# Mutating a minibinder against the protease Prp

The target was the ribosomal processing cysteine protease Prp from a Clostridiales bacterium.

Target sequence: MIRVFVQYGQDGLIREFAVKGHAGHGEAGRDIVCAAVSAVAQTAVIGLTDVVGICPKMVQKDGLLHCILPDGMSEREQAMAGTVLRTMFAGLKSIKCGYPNLLSIVEREVD

Starting binder sequence: SEEEERREIRRRARLLIRGYREILEELRDNPSVDREEFRRARRALDRLARDAREDRATKEQMLRLARLFLRLVFNALERARNA

A model of the two together, with the target as the first chain:
């Protein structure tokens, strides 16, 4: 099971996400779905760093990609980062629609 | 400053290389993967790794990697679906 976690902020924008999936001992279709999820998430990170120009807090190891948006973003940076991450999430949901039993998505709102 | 930008590009490249290497390892022997696309993505990643060590990594290289890897994995996914 590939697991995706998304945390929203007070503004309704995604503030944090994580993707966890194992390489190795899966069915052939699982390997490709895991790679696709990882590629979509990596593209979003590139969008944040190279297009928006922000420096998120990052962990990348052992099949885990964890990304937390930095504090103190300008209004423009928040809007651009929000667009990048919403696009990422739309891509991940599209993958889930094709492979519902291989991908778990959990969304967390602000209380 | 120019030094701060170079250090930031190095940091970003290092994390990106680690993530894309994991993708290549997942797909290394997968029969649905187009072997020329795999080699192209691997070569681009190896070039970024080399350039990052020499402080010559660029934003353009990282964007190209995103395109190559998205093509690689989604083409493989489509082929596996149709097999």

All structures and effects on binding described here were computed predictions, and none was measured.

## 1. L16Q and R18T

The first candidate combined L16Q and R18T in the binder's first helix, and predicted affinity held steady. Glutamine lay against target I46 as leucine had. Threonine lost arginine's hydrogen bond to the backbone of target Q60, but binder L15 gained one there, perhaps compensating. The starting design remained the parent sequence.

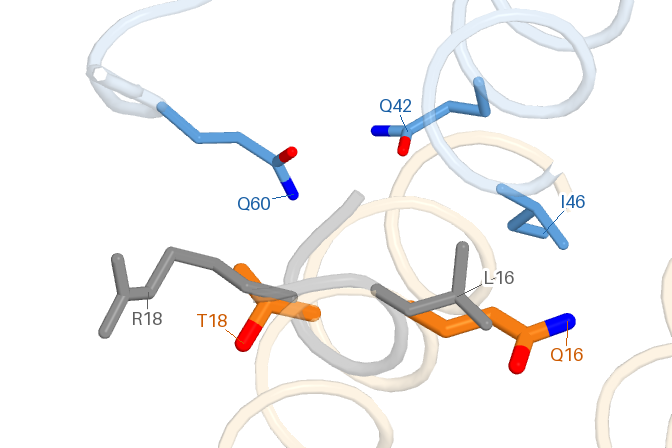
L16Q and R18T near target Q42, I46 and Q60, with old side chains gray, new ones orange and target residues blue. Throughout, dashed lines are the polar contacts of just the one model drawn; the description keeps to bonds found in a majority of the models.

## 2. R12A and L70A

R12A with L70A was predicted to be harmful, and no reliable binding arrangement emerged. In the first helix, R12 had hydrogen-bonded to the backbone of target T49 and formed a salt bridge with target D50. In the third, L70 had covered target A39, V40 and T43. Alanine was presumably too short for one or both roles.

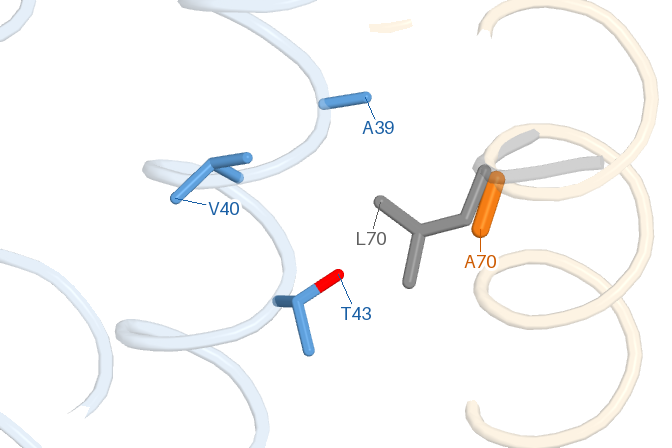
L70A beside target A39, V40 and T43.

## 3. L16I

With L16I alone, predicted affinity rose sharply. Leucine had touched target I46, whereas isoleucine reached V45 as well. Branching closer to the backbone may have suited this hydrophobic patch. Nearby, binder R12 gave up its salt bridge and settled against target C55 and M58. This candidate became the parent sequence.

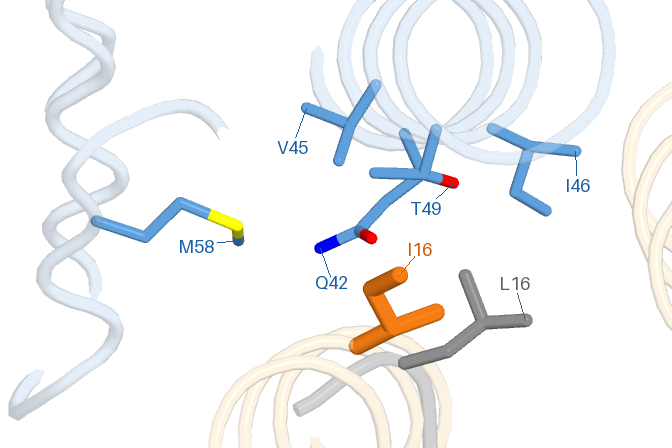
L16I among target Q42, V45, I46, T49 and M58.

## 4. V73S and A76S

Placing V73S and A76S in the third helix lowered predicted affinity steeply. V73 had rested on target A35 and A36, but serine kept only A36; position 76 still met target I32. The likely cost was setting polar hydroxyls against nonpolar surface, though the two mutations could not be judged separately.

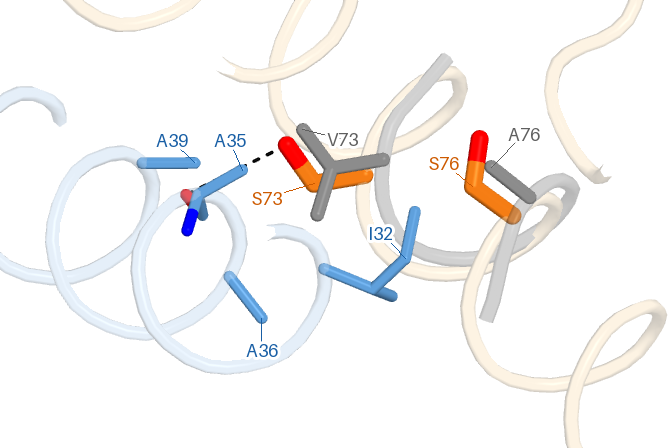
V73S and A76S facing target I32, A35, A36 and A39.

## 5. E26F

Predicted affinity fell with E26F, late in the first helix. Glutamate had touched target C34, and the phenyl ring added target A23, D31 and A35. The broader contact did not explain the decline, although a wholly nonpolar ring may have suited this partly polar site poorly.

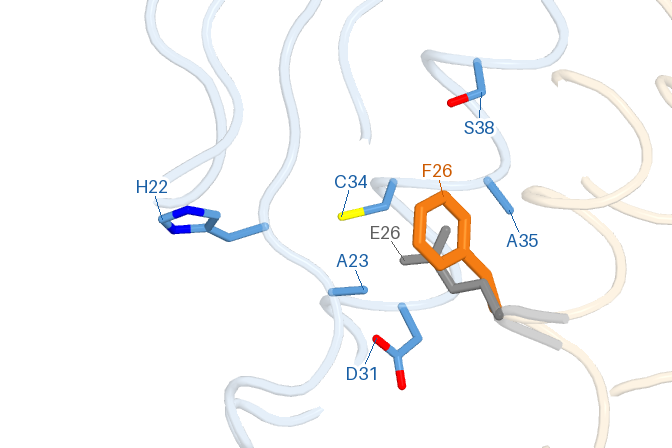
E26F near target H22, A23, D31, C34, A35 and S38.

## 6. G19P

G19P was predicted to be very harmful. Glycine had only grazed target Q42 and Q60. Proline pressed against Q42, while binder R12 and L15 both lost target M58. Because proline lacks the backbone NH needed for helical hydrogen bonding, it probably distorted the first helix.

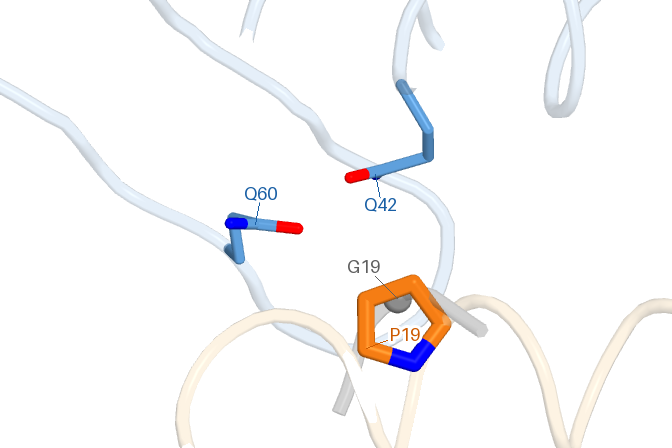
G19P beside target Q42 and Q60.

## 7. E22A and L77E

The pair E22A and L77E brought a large fall in predicted affinity and left the binder's placement uncertain. Alanine could not reproduce the hydrogen bond from E22 to target Q60. L77, in the third helix, had nestled against target I32 and Y99, where a charged carboxylate would probably be costly to bury. Either change could have been responsible.

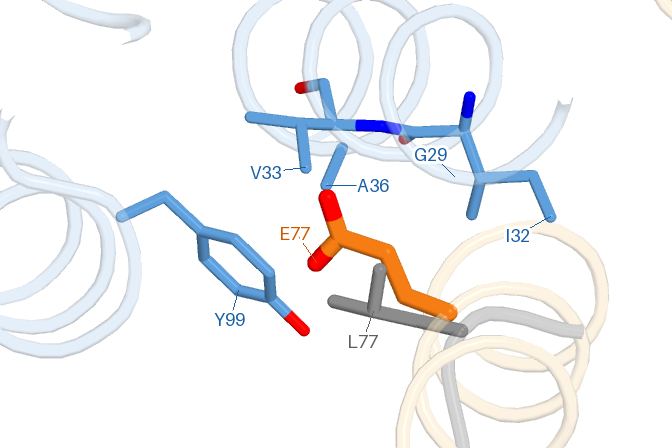
L77E, overlaid on the parent sequence's pose, near target G29, I32, V33, A36 and Y99.

## 8. L15T and A80F

L15T together with A80F was predicted to be harmful. In the first helix, threonine retained leucine's contacts with target M58 and Q60, though binder R12 lost M58. Near the binder's C-terminus, A80 had scarcely reached target I32, while phenylalanine covered A28, G29 and I32. The contacts offered no clear explanation.

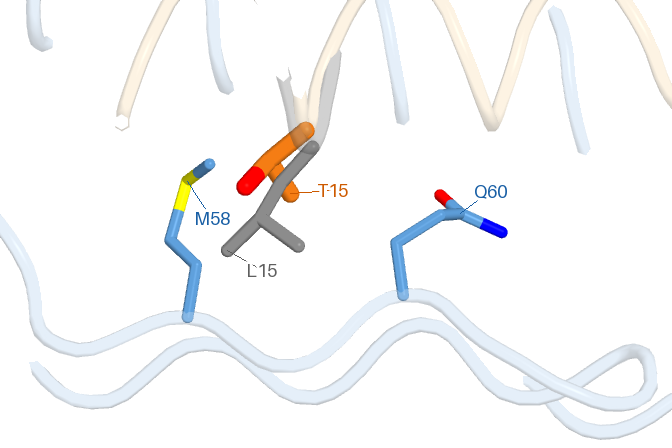
L15T beside target M58 and Q60.

## 9. L15F and N75D

Predicted affinity dropped sharply with L15F and N75D. Position 75 made no lasting target contact as either residue. F15 kept target M58 and Q60 and extended to V45 and L65, but binder I16 lost V45, and binder R12 shifted from target C55 and M58 toward T49 and D50. The ring appeared to displace its neighbors, although an indirect effect of N75D remained possible.

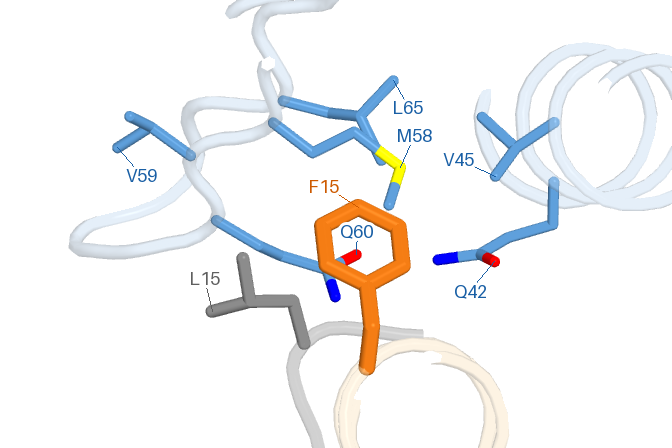
L15F among target Q42, V45, M58, V59, Q60 and L65.

## 10. R11M and L15H

Combining R11M with L15H lowered predicted affinity. R11 had brushed target M58, and methionine found no steady partner. Histidine hydrogen-bonded to the backbone of target M58 and Q60, and its packing moved from M58 and Q60 to M58 and V59. Such bonds replace bonds to water, so they may have offered little net gain.

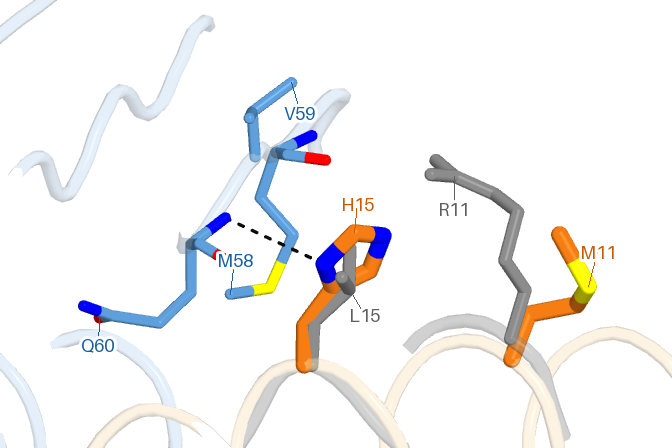
R11M and L15H along target M58, V59 and Q60.

## 11. I23V and E26Q

I23V and E26Q, both in the first helix, were jointly predicted to be harmful. Isoleucine had lain across target S38 and A39, while the shorter valine met A35 instead. Glutamine exchanged glutamate's contact with target C34 for a hydrogen bond to the A35 backbone. Poorer filling at position 23 was a plausible, unproven cause.

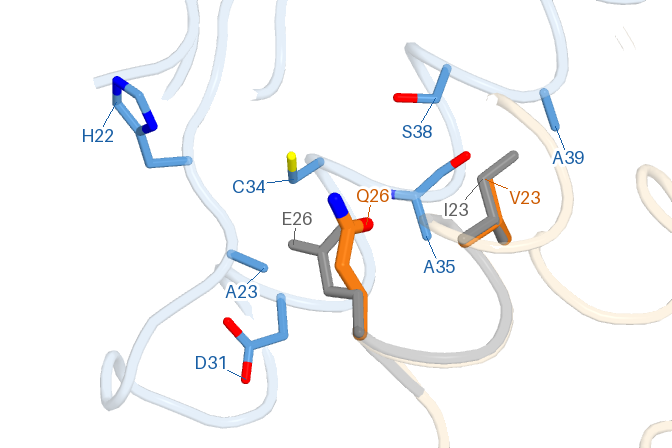
I23V and E26Q near target H22, A23, D31, C34, A35, S38 and A39.

## 12. N30H and A76G

Predicted affinity rose with N30H and A76G. In the loop after the first helix, histidine kept asparagine's contact with target I32 but lacked its hydrogen bond to the backbone of target A28. Glycine at 76 largely withdrew from I32, while binder V73 gained target A39 and binder L77 gained target V33. Removing a methyl group may have let the third helix settle closer, though neither mutation was tested alone. Both entered the parent sequence.

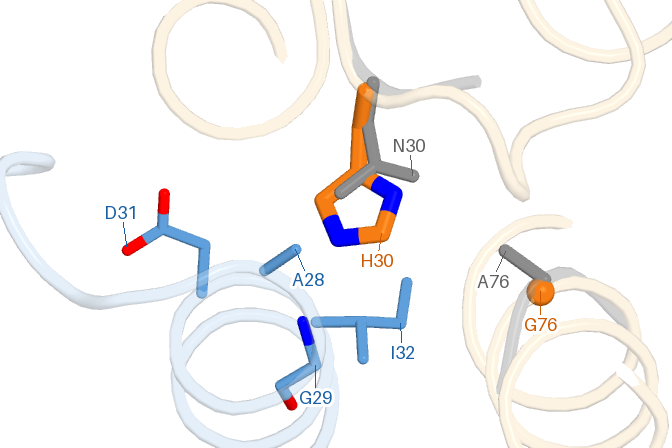
N30H and A76G around target A28, G29, D31 and I32.

## 13. L63W and L77W

Two third-helix mutations, L63W and L77W, were predicted to be strongly harmful. L63 had only skimmed target I46 and V51; tryptophan covered I46 and G47 and hydrogen-bonded to D50. W77 gained target I95 and a hydrogen bond to Y99, but lost V33. Elsewhere, binder I16 lost target V45 and binder M62 lost target I46, suggesting that the large rings disturbed the existing fit.

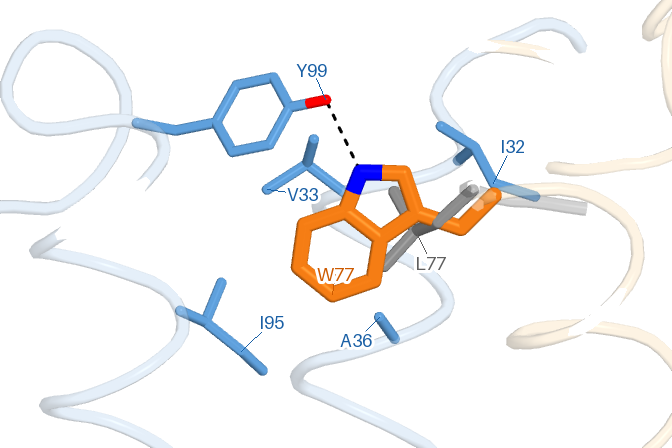
L77W among target I32, V33, A36, I95 and Y99.

## 14. L15F

On its own, L15F caused a steep fall in predicted affinity. The ring again reached beyond leucine's contacts to target V45 and L65. Binder I16 again lost V45, and binder E22 lost its hydrogen bond to target Q60. This isolated phenylalanine as sufficient for the predicted damage, probably by intruding on its neighbor's site.

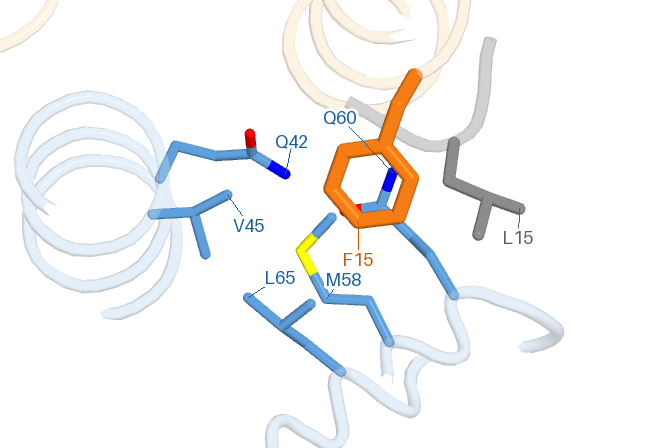
L15F beside target Q42, V45, M58, Q60 and L65.

## 15. E26Y and M62R

E26Y with M62R was predicted to be helpful. Tyrosine replaced glutamate's hydrogen bond to the backbone of target A35 with one to the backbone of target H22, and spread over H22, D31, C34 and A35. Its hydroxyl offered polar chemistry that phenylalanine had lacked. In the third helix, arginine preserved methionine's packing against target I46 and D50 and added a salt bridge to D50. Either mutation might have supplied the gain, and both joined the parent sequence.

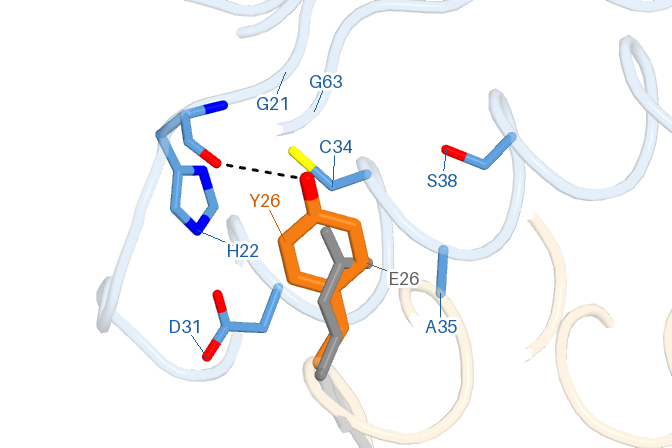
E26Y near target G21, H22, D31, C34, A35, S38 and G63.

## 16. L15Y

L15Y was predicted to be harmless but offered no advantage, so leucine stayed. Tyrosine kept target M58 and Q60 and added V59. Unlike phenylalanine in earlier parent sequences, it did not reach target V45 or dislodge binder I16 from it. Where the ring sat therefore seemed to matter more than its size.

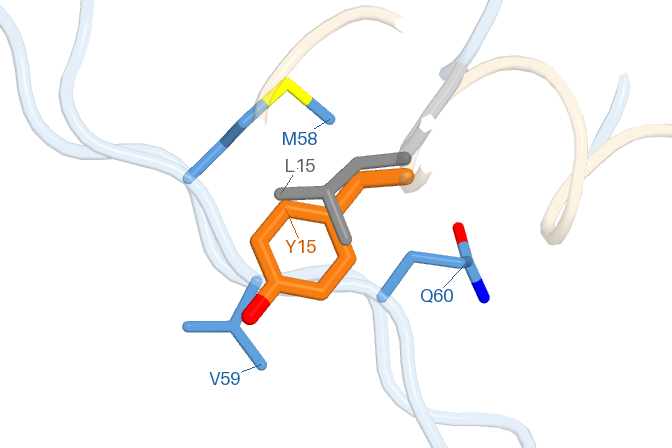
L15Y along target M58, V59 and Q60.

## 17. H30D and F74R

Predicted affinity was essentially unchanged by H30D and F74R, and neither was kept. In the current parent sequence, histidine had hydrogen-bonded to the backbone of target A28; aspartate bonded to that of target I32 instead, close to the like-charged D31. Arginine abandoned phenylalanine's contacts with target V40 and I95, and binder Y26 lost its bond to target H22. The contacts did not reveal why these changes were tolerated.

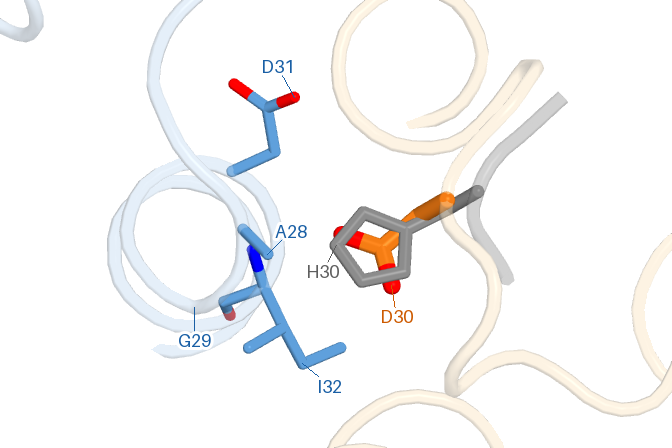
H30D near target A28, G29, D31 and I32.

## 18. H30F and R62I

Predicted affinity fell markedly with H30F and R62I. Phenylalanine touched target G29 and I32 but could not make histidine's hydrogen bond. Isoleucine still met target I46 and D50, without the salt bridge. Binder R12 also lost target C55 and M58. Removing polar partners from both sites may have been costly, though their shares were unresolved.

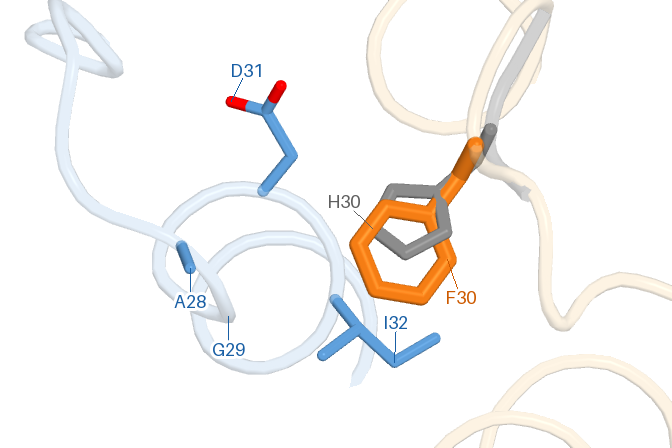
H30F beside target A28, G29, D31 and I32.

## 19. R62K

R62K was predicted to be harmless. Like arginine, lysine lay against target I46 and formed a salt bridge with target D50, suggesting that either long, positive side chain could serve. With no predicted gain, arginine was retained.

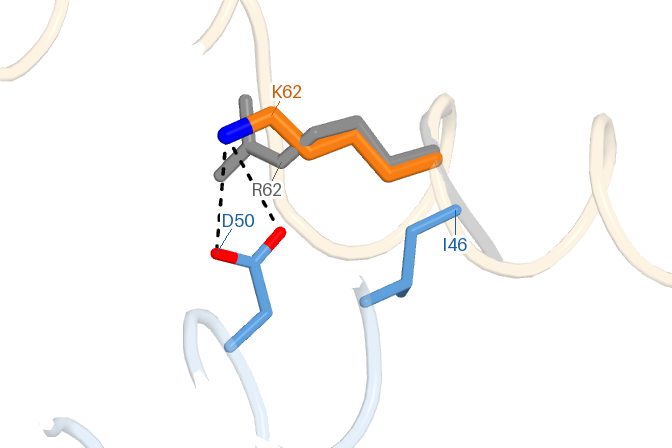
R62K beside target I46 and D50.

## The resulting design

The best design was candidate 15, carrying L16I, E26Y, N30H, M62R and A76G. Its interface was modelled with confidence, and its predicted affinity was far above that of the starting binder.

Final binder sequence: SEEEERREIRRRARLIIRGYREILEYLRDHPSVDREEFRRARRALDRLARDAREDRATKEQRLRLARLFLRLVFNGLERARNA

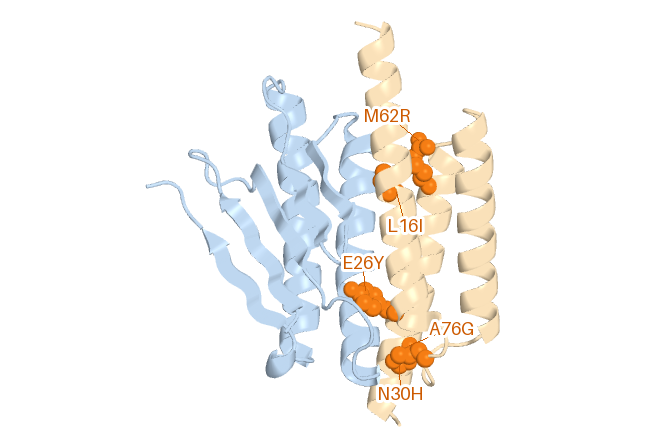
The final complex, with the target pale blue, the binder pale orange and side chains differing from the start as orange spheres.

## What Prp wants from a binder

The predictions favored two helices presenting closely fitted aliphatic side chains. In the first, the clearest preference was binder I16 against target V45, with leucine or tyrosine at 15 along target M58 and Q60. Binder I23 on target S38 and A39, and L70, V73 and L77 along the target helix from I32 to T43, also appeared worth preserving, although they were changed only in paired mutations. The same caution applied to binder R12, against target C55 and M58, and E22, hydrogen-bonded to target Q60.

Around this core, the predictions favored tyrosine at binder position 26 together with arginine or lysine at 62, facing target D50. They also favored glycine at 76 with histidine at 30, where aspartate was tolerated alongside F74R.

They disfavored proline at 19 and phenylalanine at 15 or 26, as well as combinations that put serine, glutamate or tryptophan on the third helix's nonpolar face. Extra contacts often accompanied lower predicted affinity, especially when a larger side chain displaced the packing of its neighbors.